A nanobody against an EthD domain-containing protein

The starting design was a 113-residue nanobody, set with its CDR loops against the helices and an adjoining strand of an EthD domain-containing protein from Actinomycetota. The structures and binding effects described here were all computed, and nothing was measured.

Target sequence: MFKAVVLWERAPDADWYARHTELCKQVPGVTFRAGRILGSPAGKPDREQYAEFEFADRESFDRGMSSMEMGAAVEDGQTQGIPFHVYFVEVA

Starting nanobody, numbered sequentially rather than by an antibody scheme: DVQLVESGGGLVQPGGSLRLSCAASESFFRLWSMAWYRQGPGEQRELVAVIRSSGRTNYADSVKGRFTISRDNAKNMVYLLMSNLRPEDTAVYYCNRLNSTPWGQGTQVTVSS

This is the structural model for those sequences.
Amino acid sequence: MFKAVVLWERAPDADWYARHTELCKQVPGVTFRAGRILGSPAGKPDREQYAEFEFADRESFDRGMSSMEMGAAVEDGQTQGIPFHVYFVEVA
Amino acid sequence: DVQLVESGGGLVQPGGSLRLSCAASESFFRLWSMAWYRQGPGEQRELVAVIRSSGRTNYADSVKGRFTISRDNAKNMVYLLMSNLRPEDTAVYYCNRLNSTPWGQGTQVTVSS
């Protein structure tokens, strides 16, 4: 199982984010999940919004990450003005 | 995080040209809209040019017609071709994914007679 994990430095506007997730869900082969980061034992978290793009295998991950829909989702996210950080994960 | 390295800055005469380069280490580089920013002495960092994953470009009014942003997805490179340089273009130039952190060291451009 493979994922692109997204951590936003601040939580985007909730209405905008709801529309943004509509684009994220269109990525071929994806199970998309998102949620607000509630906190950290170290104090105020330096990331406030979580998202993941989950794919069943390497082939579906490569196809999803290469899709026009993924490009549109990334472009939409980049226009918000809130930095986000992406991590690619192979889940054991 | 993507590691970004700016280069190509230097001292140039008014009316001259300079090409800045930005090397990225990201394997999915082509997904990102990339941007050049600049910060002049005592000024805030400002957006100069954007190149989207589609290849579409946008420019600040102050550089329109003089600067050209381009990218090479095979080499993970972004470029800024600066033509007809003016003293007000003097700044540290930074490359980044659009609206992202952290910032690199940048590359200094100085336009002086």

In CDR1, F28 lay against the target's F61, M65 and F88, R30 against S66, L31 against M70, and W32 against V74, F84 and V86. The S33 backbone hydrogen-bonded to target Q78, and R52 in CDR2 formed a salt bridge with target E75. In CDR3, N99 hydrogen-bonded to the target's Q78 backbone and touched G81, while T101 hydrogen-bonded to E9 and rested on P83. Each trial was built on the best design so far, the parent.

Trial 1 combined R52->Y with R97->K and ranked far higher. Tyrosine packed against target E75 in place of the salt bridge. In CDR3, R97 had grazed the target's Q78, F84 and H85, whereas lysine brushed only Q78. A ring lying along the glutamate's methylenes may suit this spot, though the two effects could not be separated. Both substitutions were carried forward.

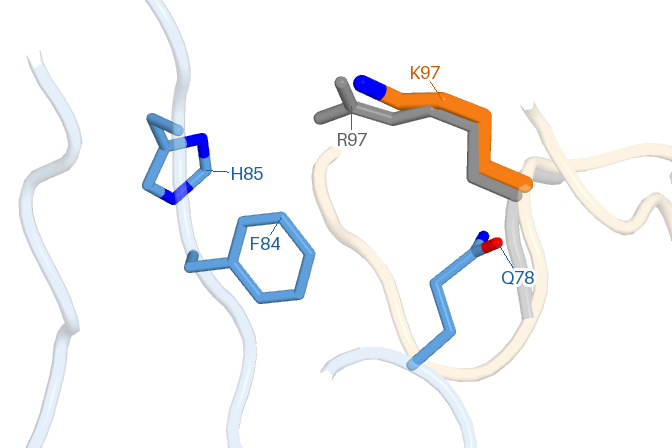
R97->K beside target Q78, F84 and H85, with the old side chain gray, the new one orange and target residues blue. Throughout, dashed lines are the polar contacts of just the one model drawn; a bond that most other predictions lack is treated as absent in the text.

In trial 2, F28->L with Y52->H made predicted binding much weaker. Histidine still packed on target E75, but leucine kept only the target's M65 and F88, losing F61. Binder R30 also lost its packing on target S66 and its hydrogen bond to that backbone, suggesting that the disturbance spread along CDR1.

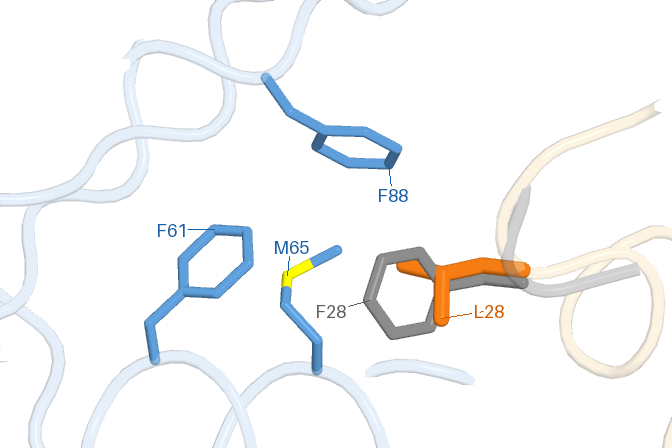
F28->L with target F61, M65 and F88.

R30->Y and Y52->E, in trial 3, were strongly disfavored by the calculation. The variant had no reliable placement on the target, so its contacts could not be read. The pair removed the arginine that had bonded to target S66 and put a carboxylate where it might repel target E75.

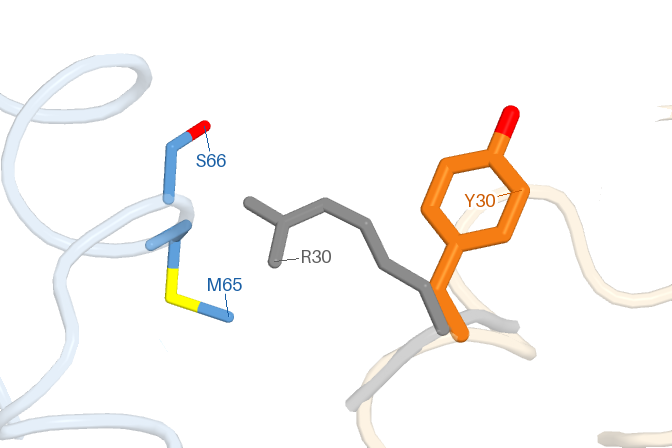
R30->Y near target M65 and S66, overlaid on the parent's pose.

Trial 4, S33->K with K97->Q, ranked far lower, again without a dependable binding mode. S33 had bonded to target Q78 through its backbone, and K97 had scarcely reached that residue. Neither contact obviously required the original side chain, so the contacts left this result unexplained.

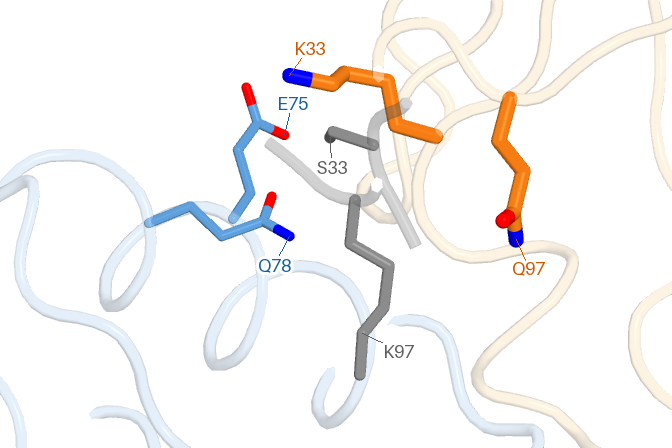
S33->K and K97->Q with target E75 and Q78.

With R56->Q and L98->K in trial 5, the modelled interface deteriorated sharply and its geometry became uncertain. In the parent, R56 in CDR2 supplied a salt bridge to target E75, and L98 in CDR3 packed on target Q78. Neutralizing the first or charging the second could each have been costly.

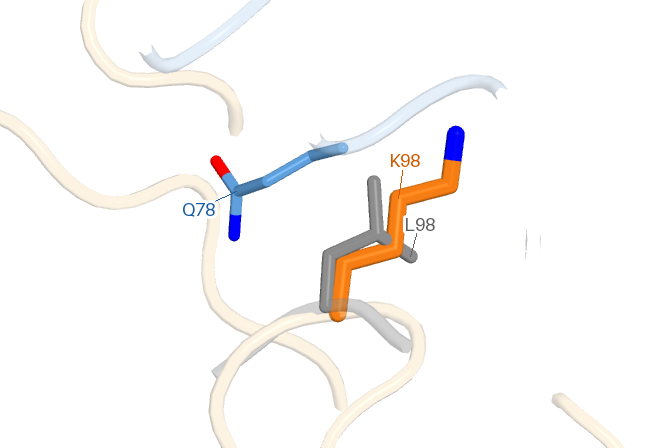
L98->K beside target Q78.

Trial 6 made N99->D alone, which was predicted to be highly deleterious. No convincing complex emerged. Asparagine had hydrogen-bonded to the target's Q78 backbone and touched G81. Aspartate has nearly the same shape but cannot donate a side-chain hydrogen bond, and its charge would probably sit badly beside a backbone carbonyl.

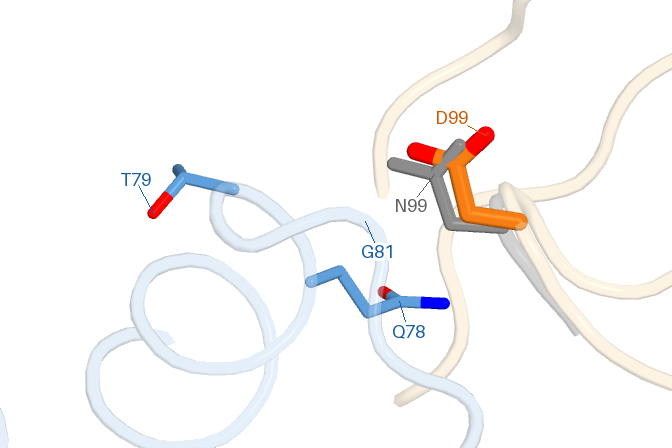
N99->D with target Q78, T79 and G81.

The pairing of L98->Y and N99->T in trial 7 also ranked far lower, leaving the nanobody's position unresolved. Threonine may have been too short to reproduce the asparagine's bond to target Q78, or tyrosine too bulky where leucine had packed on that residue.

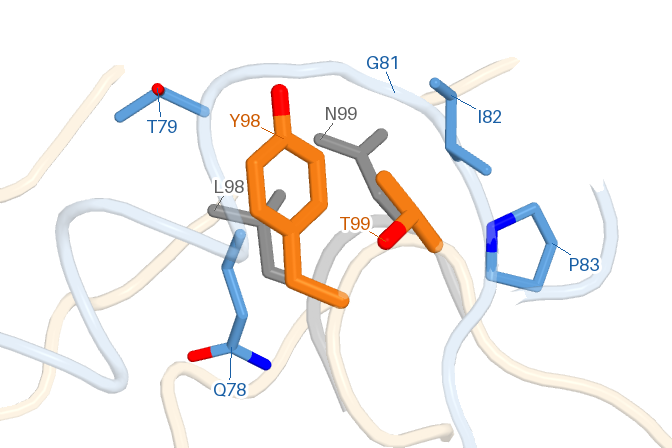
L98->Y and N99->T with target Q78, T79, G81, I82 and P83.

Predicted binding was much weaker for trial 8, S27->T with S33->R, and no trustworthy pose was found. In the parent, S27 in CDR1 touched target F88 and the S33 backbone bonded to target Q78. As in trial 4, a long cation at position 33 accompanied the loss, though neither trial isolated it.

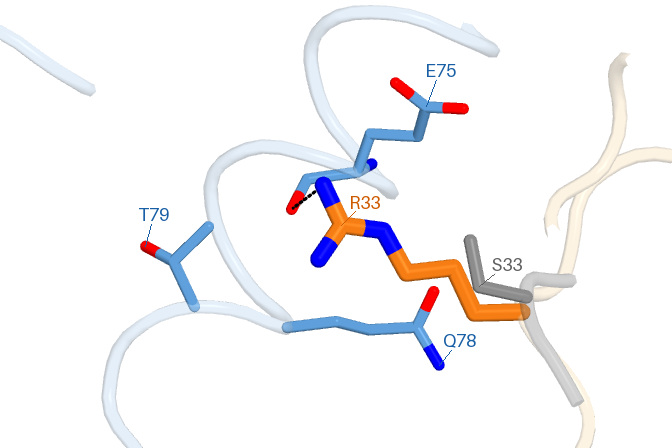
S33->R with target E75, Q78 and T79.

Trial 9 took F28->L by itself and ranked lower. Leucine again touched the target's M65 and F88 but missed F61. Binder R30 lost its hold on target S66, and binder L31 came off target M65. The phenyl ring seemed both to fill this hydrophobic patch and to position its loop neighbors.

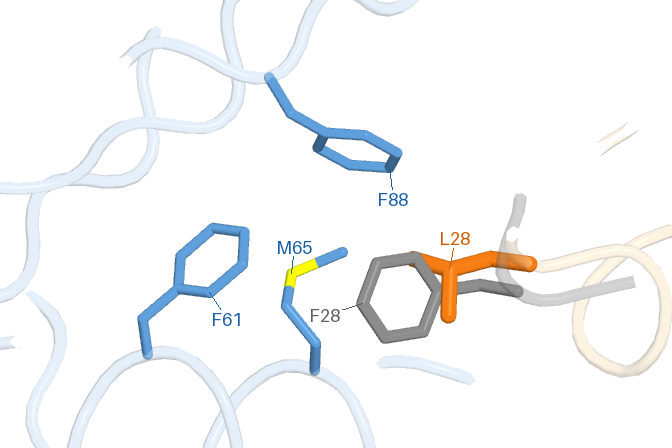
F28->L against target F61, M65 and F88.

In trial 10, S33->I and S54->N together improved the modelled interface. Isoleucine preserved the backbone hydrogen bond to target Q78 and added packing on E75 and Q78, whose methylenes offer a nonpolar surface. The backbone of binder L98 also gained a bond to target Q78. Position 54 in CDR2 had no persistent contact before or after, making isoleucine the likelier, though unproven, contributor. This variant became the parent.

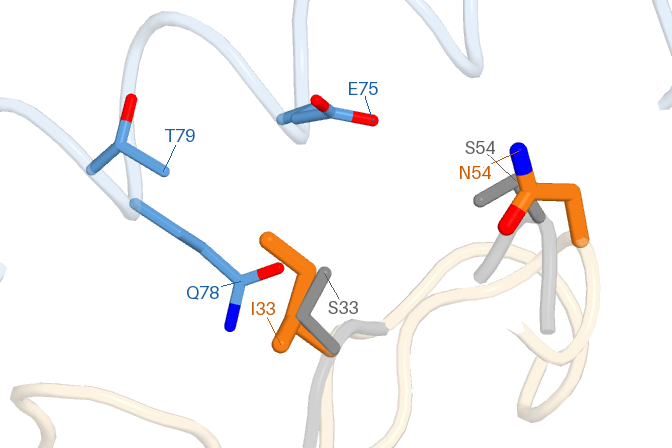
S33->I and S54->N with target E75, Q78 and T79.

N99->Y, in trial 11, was heavily disfavored. Tyrosine still touched target G81, but the hydrogen bond to the target's Q78 backbone disappeared, as did the bond from binder L98 to that residue. A large ring was apparently no substitute for a compact amide.

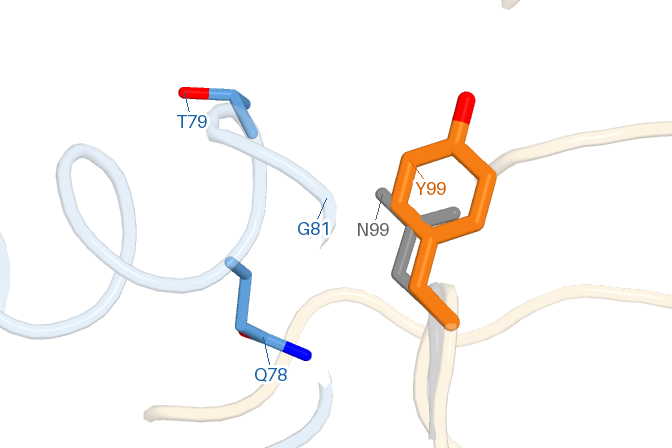
N99->Y with target Q78, T79 and G81.

Trial 12 introduced W32->T and I33->Q, and predicted binding became far weaker, with no credible docked arrangement. The tryptophan had spanned the target's V74, Q78, F84 and V86, a largely hydrophobic surface that threonine could hardly cover. Glutamine simultaneously replaced the nonpolar side chain lying on target E75 and Q78, so the cause could not be assigned.

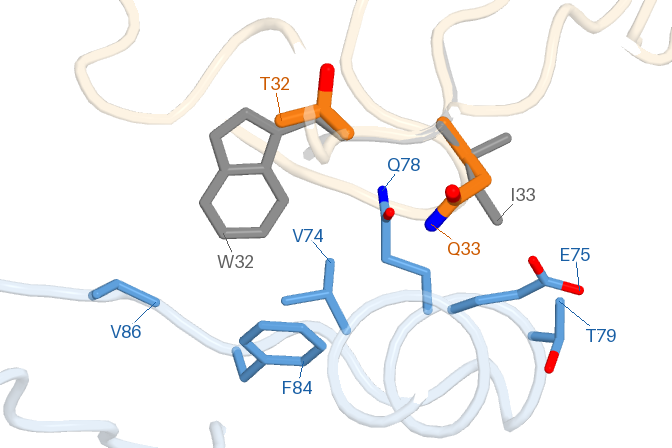
W32->T and I33->Q near target V74, E75, Q78, T79, F84 and V86, overlaid on the parent's pose.

The substitution in trial 13, S27->M, was predicted to be beneficial. Both serine and methionine contacted target F88, so no new partner accounted for the gain. The longer, flexible thioether side chain probably lay better against the aromatic ring than a small hydroxyl did. M27 was kept in the parent.

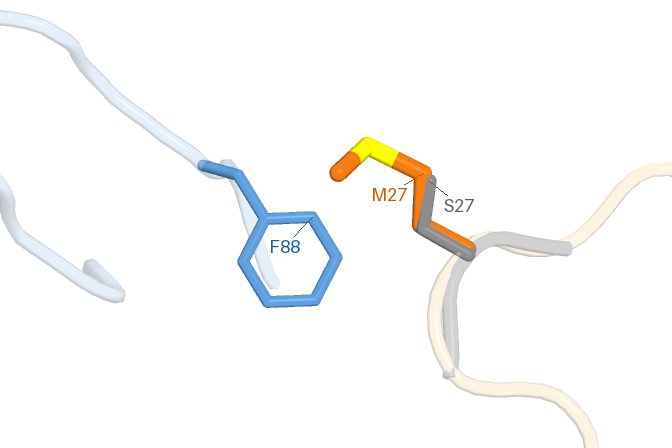
S27->M beside target F88.

For trial 14, L31->V with I33->V, the modelled interface deteriorated. V31 touched the target's S66 and G71 instead of M65 and M70, while V33 retained isoleucine's partners and binder F28 picked up target D62. Leaving the methionines was the more visible cost, although both side chains had been shortened.

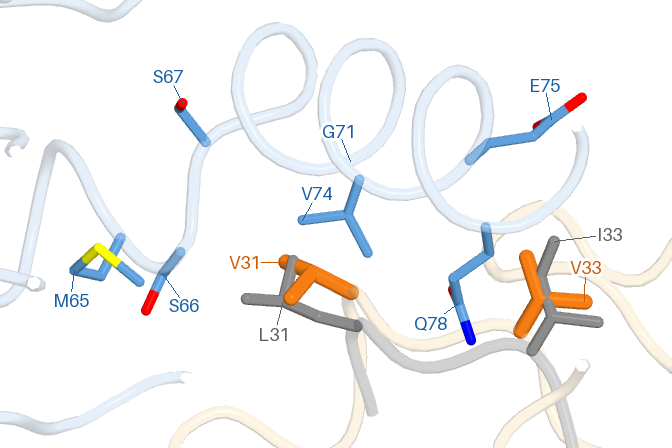
L31->V and I33->V with target M65, S66, S67, G71, V74, E75 and Q78.

Trial 15, F28->H, ranked lower. Like leucine, histidine kept the target's M65 and F88 and lost F61. Aromaticity alone was evidently insufficient, and the patch seemed to need the size and hydrophobicity of a phenyl ring.

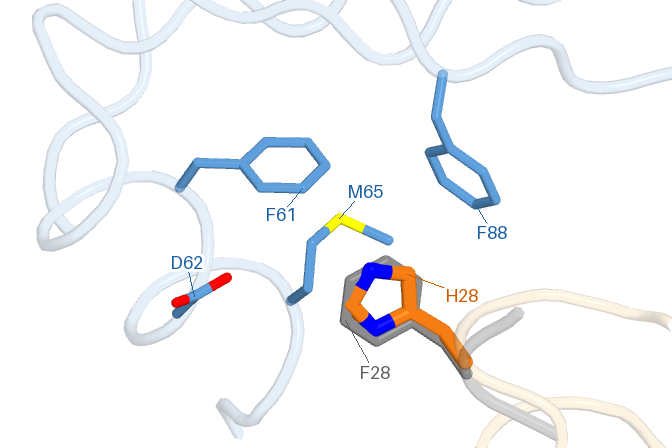
F28->H with target F61, D62, M65 and F88.

The calculation strongly disfavored I33->R in trial 16, yielding no well-defined complex. Isoleucine had fitted against target E75 and Q78, and arginine did not suit the position despite the nearby acid. Together with trials 4 and 8, this suggested too little room for a long, charged side chain.

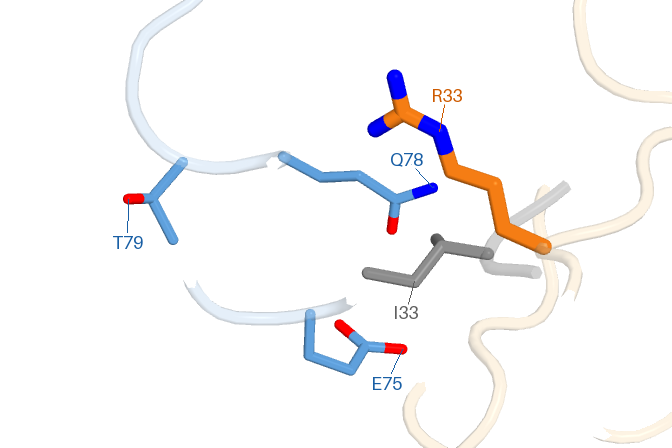
I33->R with target E75, Q78 and T79.

Trial 17 repeated N99->Y, now on the parent carrying M27, and predicted binding was weaker, though less drastically than in trial 11. Tyrosine again kept target G81 and gave up the bond to the target's Q78 backbone. This time no loss of the binder's L98 bond was seen, perhaps explaining the milder penalty.

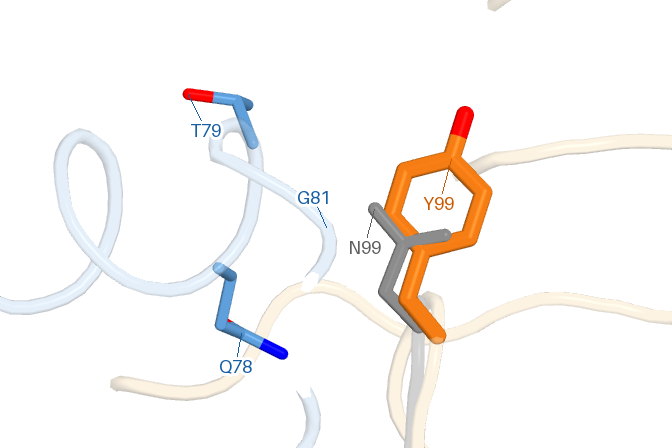
N99->Y beside target Q78, T79 and G81.

In trial 18, Y52->I ranked far lower. Isoleucine made no lasting contact where tyrosine had packed on target E75. Binder R56 also lost its salt bridge to that glutamate, and binder L31 its contact with target M65. The ring may therefore have supported the surrounding interface in a way a shorter, branched side chain could not.

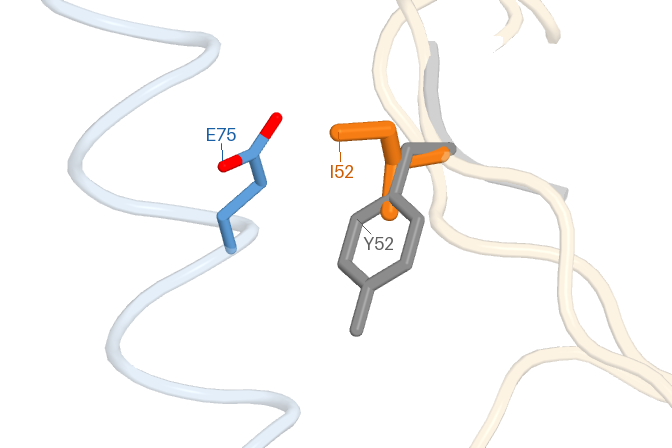
Y52->I beside target E75.

The best design was that of trial 13, carrying S27->M, S33->I, R52->Y, S54->N and R97->K. It ranked far higher than the start, and its interface was predicted with confidence.

Final nanobody: DVQLVESGGGLVQPGGSLRLSCAASEMFFRLWIMAWYRQGPGEQRELVAVIYSNGRTNYADSVKGRFTISRDNAKNMVYLLMSNLRPEDTAVYYCNKLNSTPWGQGTQVTVSS

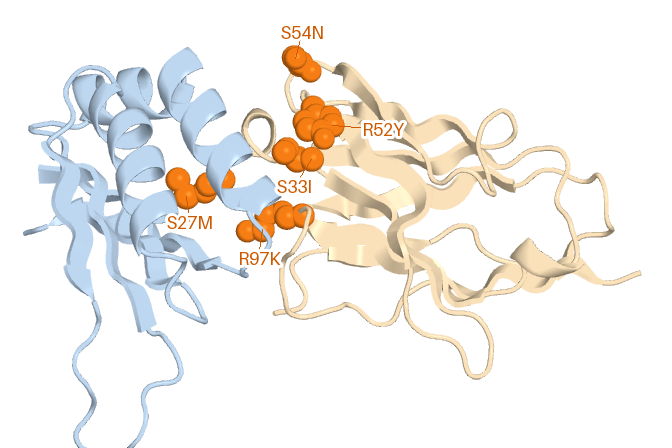
The final complex, with the target pale blue, the binder pale orange and side chains that differ from the start as orange spheres.

Against this target, the predictions favored a hydrophobic CDR1: methionine at 27 on the target's F88, phenylalanine at 28 reaching F61, leucine at 31 on M65 and M70, and tryptophan at 32 over V74, F84 and V86. Around the target's E75 and Q78, they favored isoleucine at 33, tyrosine at 52 and asparagine at 99 for its bond to the target backbone. Binder R30, R56, L98 and T101 completed the modelled interface, though these, like L31 and W32, were never changed alone. The things to avoid, by these predictions, were smaller or more polar side chains at 28, long cations at 33, isoleucine at 52, and loss of the amide at 99.